# Side-chain swaps in a minibinder against an ArsR family regulator

A phenylalanine near the N-terminus of this bacterial ArsR family transcriptional regulator lay against two helices of the starting minibinder at once. Around it stretched a mostly helical site, with nonpolar side chains flanked by arginines and glutamates.

Target sequence: MESATATRMFEALSSPVRLAVFRRLVREGPEGMVASAIAEALDLPPTNLSFHLKNLSQAGLVSATQEGRFQRYRAHVEVMVELISYLAEDCCAGAFEQCIELPLPTAPGRRRSTTRPARPVTRPTR

Starting binder, 69 residues in three helices: GEEAERRREFLRRVLRFLERLIKRLMAGKKKSEETYRNLAEVAVEVLMFLLSTEEGRALLRRYARRARQ

In silico complex, binder last:
């Protein structure tokens, strides 16, 4: 990822409205939200939201799929991980590994995850 | 618990670090300090979200390996 691409992504997120939209889509998870539901949840005029969703999509931060007459939007969390990795490329590689290790029950070492699979169907809830 | 506190401390370090990097990247754009902090907070929030699921942790491990290449 080049610095100009990273800068454009952060510029798109610099709007309080666009940041709120992106944050909400991240919390919604892989299912995302149809545009009308986003407008309702954030109390935004639909035309104002449509403009912001277009900006986020052009920056590569969200994607849309057509579901009949509706557009469903999802956050591109992999792009955000790539953006964070770009920022941290030389000095945070170890911090990423440490962050990953800390949230795993860090010592499954004595007990591997060989029991019931914990493969949630991508429900990213807080 | 002790693990939760250790995670919070780590995420605070990550937050401050990301804020500095974003400021450096966007120095020519002259954003407010609050903007840089808000951007860093969203990045940390995405990390926290991914860390809460095995699928998200697997994604982070994949990117950690790629970043070293």
């Amino acid at each position: 990822m080049e610095s100009a691409t990273a800068t454009r992504m952060f510029e798109a997120l610099s709007s309080p409205v666009r940041l709120a939209v992106f944050r909400r889509l991240v919390r919604e998870g892989p299912e995302g939200m149809v545009a009308s539901a986003i407008a309702e949840a954030l109390d935004l005029p639909p035309t104002n939201l449509s403009f912001h969703l277009k900006n986020l999509s052009q920056a590569g931060l969200v994607s849309a799929t057509q579901e009949g007459r509706f557009q469903r939007y999802r956050a591109h969390v992999e792009v955000m991980v790539e953006l964070i990795s770009y920022l941290a490329e030389d000095c945070c590689a170890g911090a990423f590994e440490q962050c990953i290790e800390l949230p795993l029950p860090t010592a499954p070492g004595r007990r591997r995850s060989t029991t019931r699979p914990a493969r949630p169907v991508t429900r990213p809830t807080r | 618990g002790e693990e939760a506190e250790r995670r919070r401390e780590f995420l605070r370090r990550v937050l401050r670090f990301l804020e500095r990097l974003i400021k450096r990247l966007m120095a020519g754009k002259k954003k407010s300090e609050e903007t840089y902090r808000n951007l860093a907070e969203v990045a940390v929030e995405v990390l926290m979200f991914l860390l809460s699921t095995e699928e998200g942790r697997a994604l982070l491990r994949r990117y950690a390996r790629r970043a070293r290449q």

Nothing was measured in the lab: all structures were predicted, and every outcome was judged from a computed score. Each design was made from the running best and compared with it.

## F49R

F49R, in the binder's second helix, gave a far better predicted binder. The phenylalanine had simply rested against target V26. Arginine kept that contact, reached target R27 and hydrogen-bonded to the backbone of both. A long side chain ending in hydrogen-bond donors probably suited the backbone carbonyls near the end of this target helix. Elsewhere, binder Y63 gained a hydrogen bond to target E78. This design became the running best.

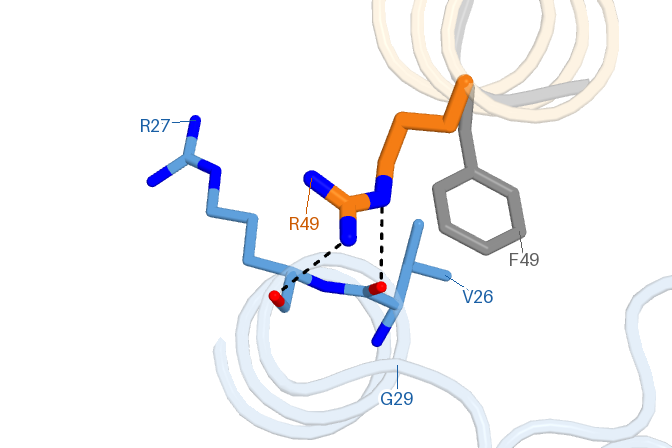
F49R near target V26, R27 and G29, with the old side chain gray, the new one orange and target residues blue. Here and below, any dashes link polar atoms that lie close in one sampled model; only those that persist from model to model count as bonds in the text.

## A64D

With A64D, in the third helix, predicted binding was essentially unchanged. Alanine had touched target F96, whereas aspartate found no lasting partner, suggesting that the small contact contributed little. The swap was not kept.

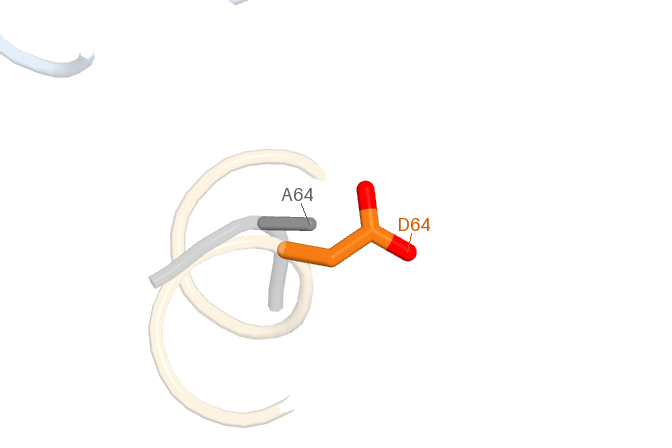
A64D, with no target residue near enough to be drawn.

## L25D

L25D, in the first helix, was expected to hurt severely, and the complex could no longer be modelled reliably. Leucine had nestled among target S3, A6, F10 and L87. Aspartate probably both removed nonpolar contact and put a charge where little could compensate for its loss of water.

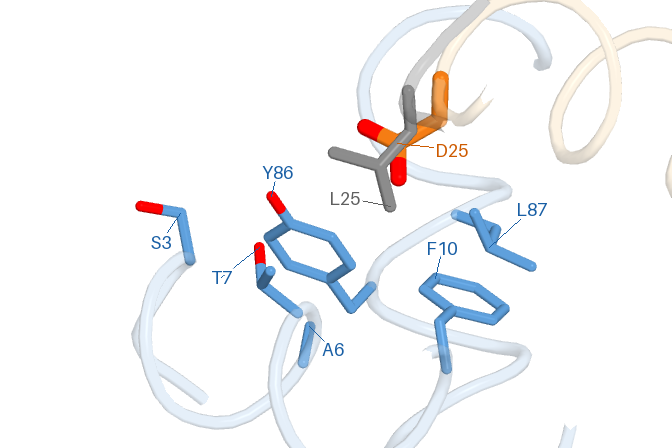
L25D with target S3, A6, F10 and L87.

## F17L

F17L, also in the first helix, improved predicted binding. Phenylalanine had lain against target C91 and C92, while leucine touched only C92. The smaller side chain may have fitted more comfortably, though the contacts alone did not explain the gain. The running best now carried R49 and L17.

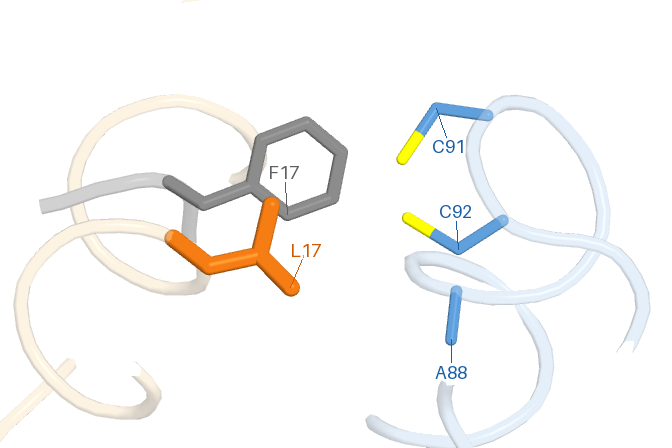
F17L beside target A88, C91 and C92.

## E45R

E45R, in the second helix, was inferior by the score. Glutamate had formed salt bridges with target R23 and R27. Arginine touched R23 and V26, but gave up those bridges and brought a positive charge close to R23. Repulsion in place of attraction was the likely cost, and E45 stayed.

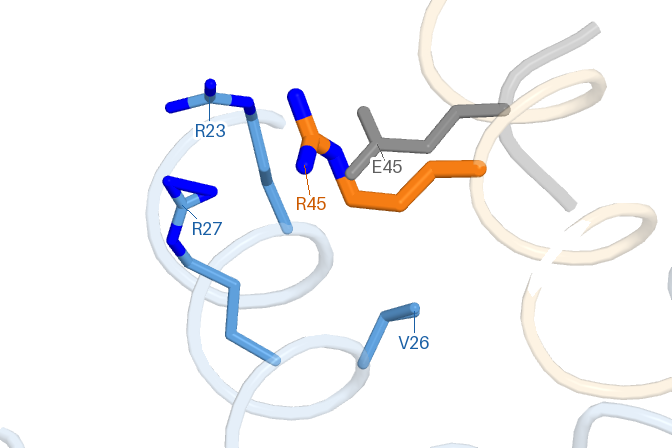
E45R with target R23, V26 and R27.

## R7Y, K31L, E45Q and R61M

Together, R7Y, K31L, E45Q and R61M made a much poorer predicted binder. Binder Q45 hydrogen-bonded to the backbone of target R23 but lacked glutamate's salt bridges. In the binder's loop, L31 traded lysine's bridge with target E11 for contact with target S14. Binder Y7 lost arginine's contacts with target L104 and P105, and M61 lost a marginal touch on target I100 and E101. Fewer charge pairs offered a plausible explanation, but no single swap could be blamed.

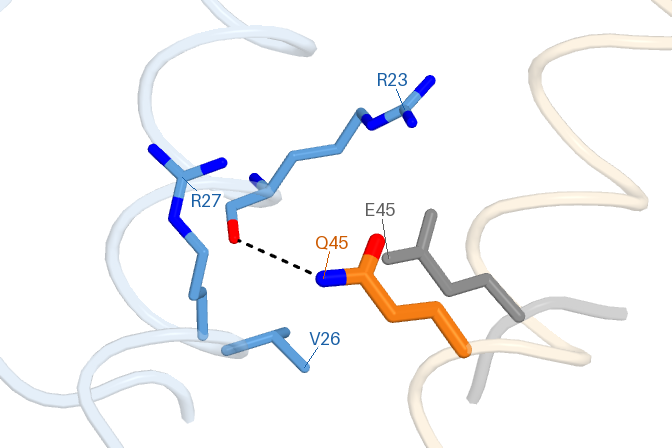
E45Q with target R23, V26 and R27.

## R7L, L39V, R49Y and S52L

Predicted binding fell with R7L, L39V, R49Y and S52L. Binder Y49 had no stable contact, so the backbone hydrogen bonds to target V26 and R27 disappeared. Binder V39 still met target F10 and L13 and added L19. Binder L7 retained only target P105, while L52 grazed target L104. Losing the arginine at 49 was a reasonable suspect, although this design did not isolate it.

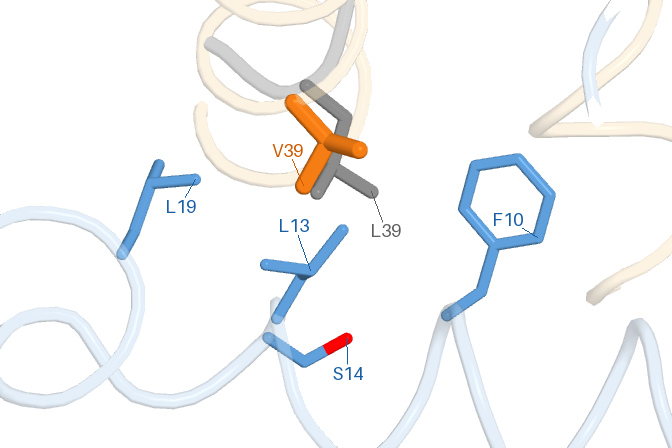
L39V among target F10, L13, S14 and L19.

## E2F, L25G, A43I and L51Q

The combination of E2F, L25G, A43I and L51Q was far inferior by the score and yielded no trustworthy placement of the binder. Glycine removed the leucine that had met target F10 and L87, and it also tends to weaken helices. The other swaps added bulk where alanine had met target I84, put a polar group where leucine had met target I100, and replaced a glutamate with no lasting target partner. Given L25D, position 25 may have mattered, but the effects could not be separated.

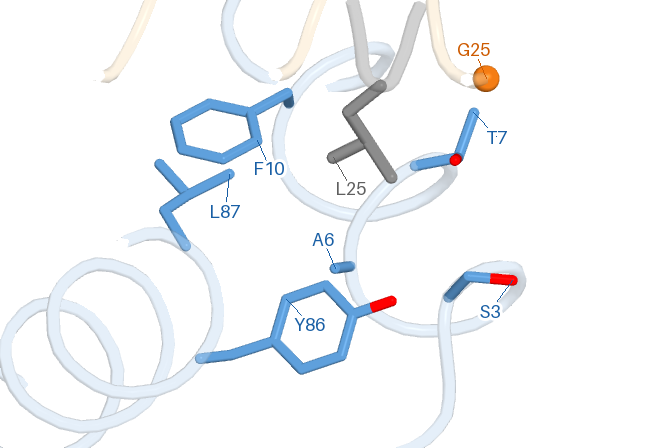
L25G overlaid on the earlier pose, with target S3, A6, F10 and L87.

## V46I

V46I, in the second helix, sharply reduced predicted binding. Valine had sat against target V26 and M80, and isoleucine additionally reached F22 and I84. Across the interface, binder Y63 lost a hydrogen bond to target E82. The extra methyl group may have crowded an already filled space, since more contact did not mean a better fit.

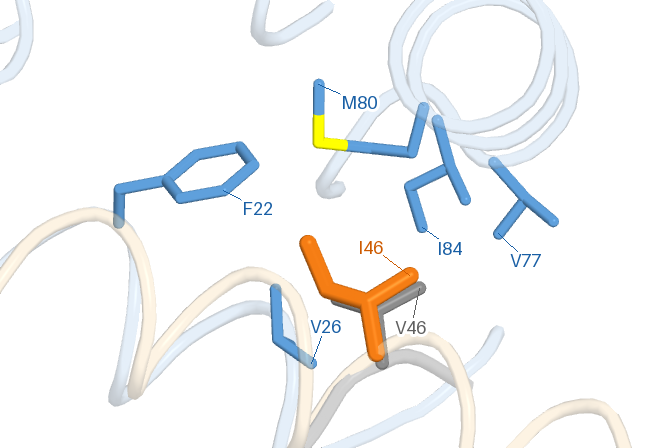
V46I among target F22, V26, M80 and I84.

## G1F

G1F, at the binder's N-terminus, was expected to hurt. Neither glycine nor phenylalanine held a persistent contact with the target, so the contacts left this result unexplained. Glycine was retained.

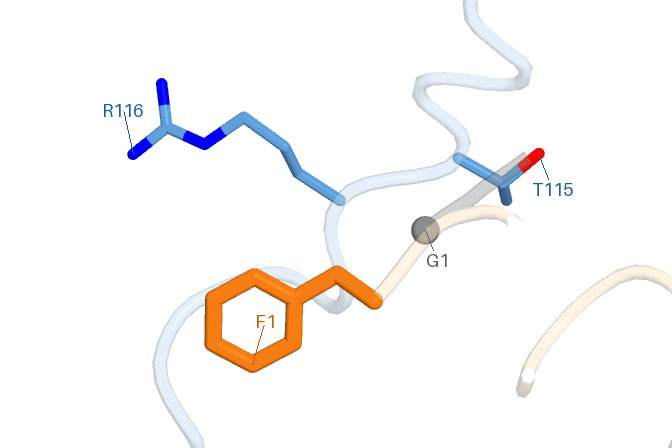
G1F with target T115 and R116.

## V14A, E41D, L50Q and A64L

V14A, E41D, L50Q and A64L together produced a better predicted binder. In the second helix, D41 formed a salt bridge with target R23, which the longer glutamate had only brushed, and Q50 settled against target V77, which leucine had scarcely reached. Binder L64 lay against target F96 but lost alanine's contact with E97, while A14 gave up a faint touch on target C99. The new charge pair may have helped, though no swap was tested alone. All four joined R49 and L17 in the running best.

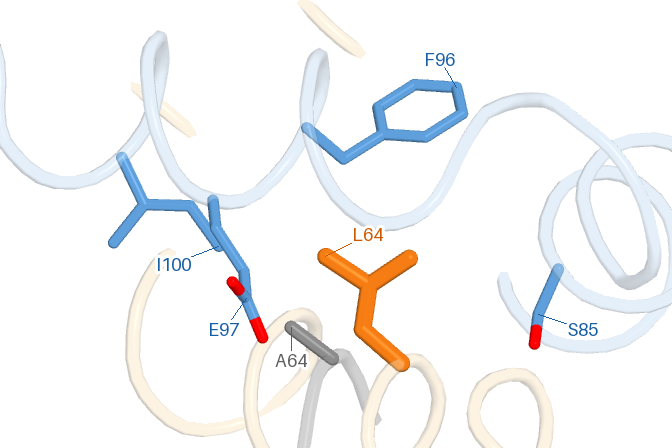
A64L with target S85, F96, E97 and I100.

## L51F

L51F, in the second helix, left the score about level. Phenylalanine kept leucine's contact with target I100 and added P105, while binder Q50 lost its contact with target V77. The position apparently had room for a ring without benefiting from it, and leucine stayed.

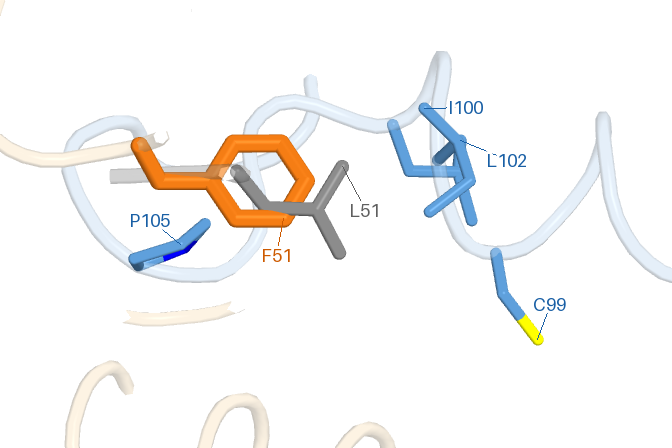
L51F near target C99, I100 and P105.

## R49F

R49F restored the starting residue and gave a far poorer predicted binder, with no dependable model of the complex. Arginine had touched target V26 and R27 and hydrogen-bonded to the V26 backbone, a bond that phenylalanine's ring cannot supply. The result mirrored F49R and strengthened the case for arginine here.

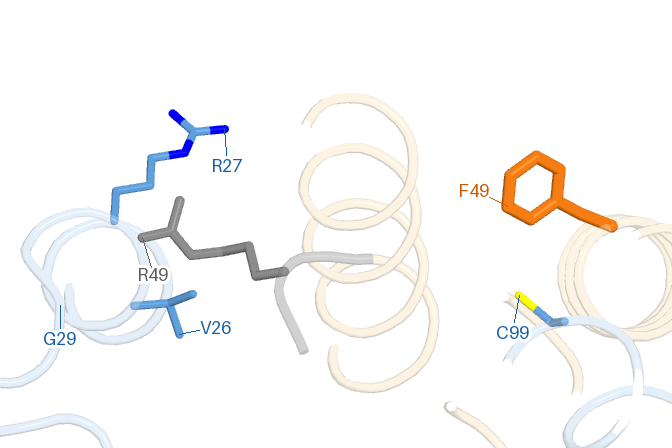
R49F overlaid on the earlier pose, with target V26, R27 and G29.

## R7I

With R7I, in the first helix, predicted binding dropped steeply and the binder's placement became uncertain. Arginine had leaned on target L104, a modest contact that did not explain so large a loss. Both earlier designs replacing R7 had also scored lower, though each included other swaps.

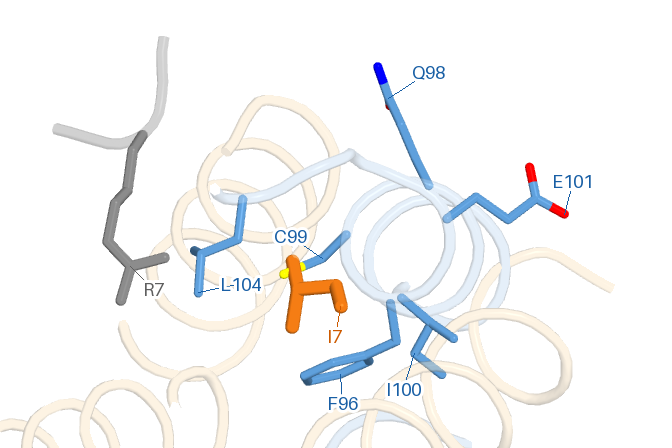
R7I overlaid on the earlier pose, with target C99, I100, E101 and L104.

## I22E, K31A, L39I and R57K

I22E, K31A, L39I and R57K were jointly expected to hurt badly, and no reliable binding arrangement emerged. Binder I22 had met target F10 and L87, and binder L39 had met target F10 and L13. Binder K31 had only skimmed target S14, while R57 had touched target I100. A glutamate in the nonpolar patch could have been costly, as aspartate appeared to be at 25, but that remained an inference.

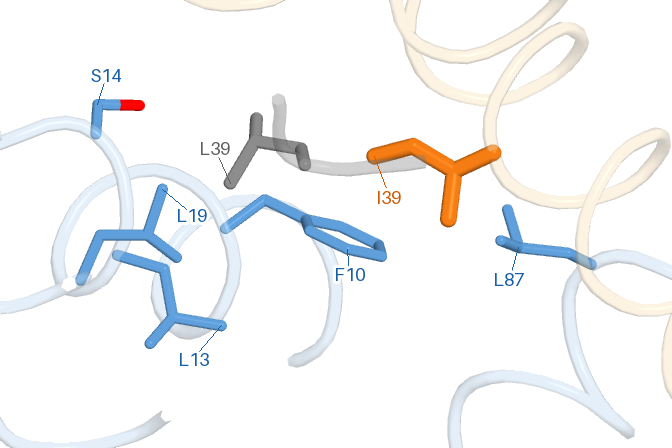
L39I overlaid on the earlier pose, with target F10, L13 and L19.

## E3D

E3D, early in the first helix, made no real difference to predicted binding. Glutamate had grazed target L104 and P105, and aspartate rested against P105. Shortening this peripheral side chain while keeping its charge seemed to matter little, and the swap was dropped.

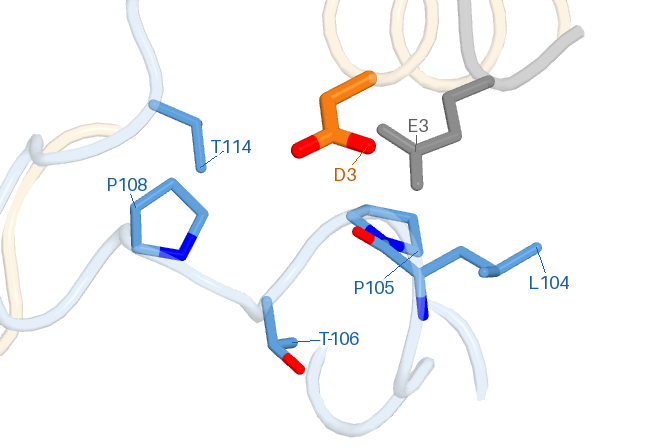
E3D near target L104, P105 and T106.

## L21W, D41K, E45W and Q50I

The design with L21W, D41K, E45W and Q50I scored far below the running best, and its complex could not be predicted with confidence. It removed both acidic partners of target R23, one of which had also paired with R27. It also put a bulky tryptophan where leucine had met target L87 and C91, and replaced the glutamine beside target V77. Charge mismatch and crowding were both plausible, and neither was isolated.

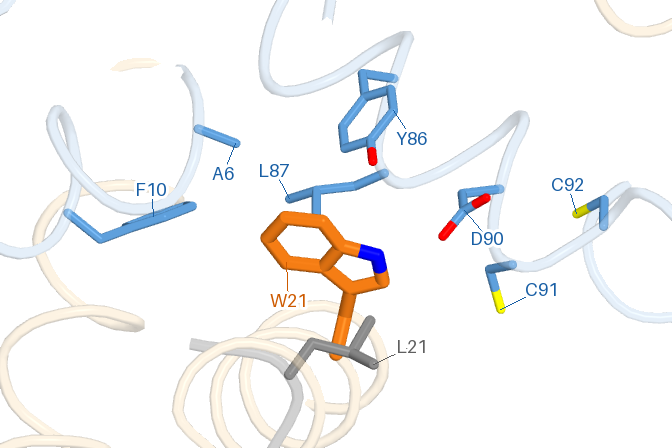
L21W with target F10, Y86, L87 and C91.

## The resulting design and what the target wants

The overall best carried V14A, F17L, E41D, F49R, L50Q and A64L. It was a far better predicted binder than the start, with a confidently modelled interface.

Its sequence: GEEAERRREFLRRALRLLERLIKRLMAGKKKSEETYRNLADVAVEVLMRQLSTEEGRALLRRYLRRARQ

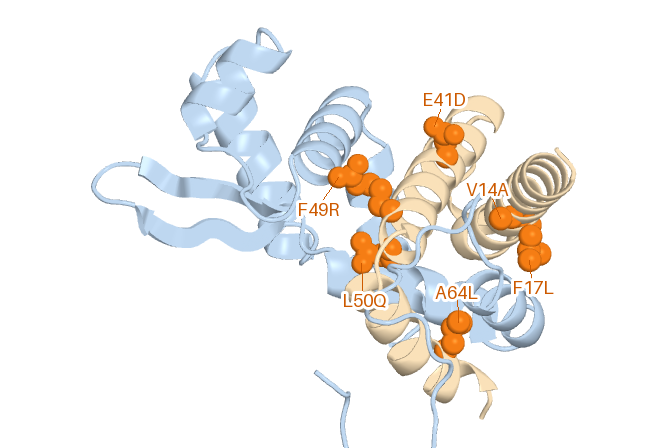
The whole complex, with the target pale blue, the binder pale orange and side chains that differ from the start as orange spheres.

The predictions favored a closely fitted nonpolar core. Binder L21, I22, L25 and L39 covered the patch formed by target F10, L13 and L87, with L25 the best supported by a single swap. Leucine outperformed phenylalanine at binder 17, beside target C92, and valine outperformed isoleucine at binder 46, against target V26 and M80.

Around that core, they favored arginine at binder 49, hydrogen-bonding to the target V26 backbone, and glutamate at binder 45, facing target R23 and R27. Binder D41 added another bridge to R23, although its own contribution was untested. Binder R7 was also worth keeping, for reasons that remained unclear.

The predictions argued against acidic residues in the nonpolar patch, positive charge at binder 45, an aromatic ring at 49 and extra bulk at 46.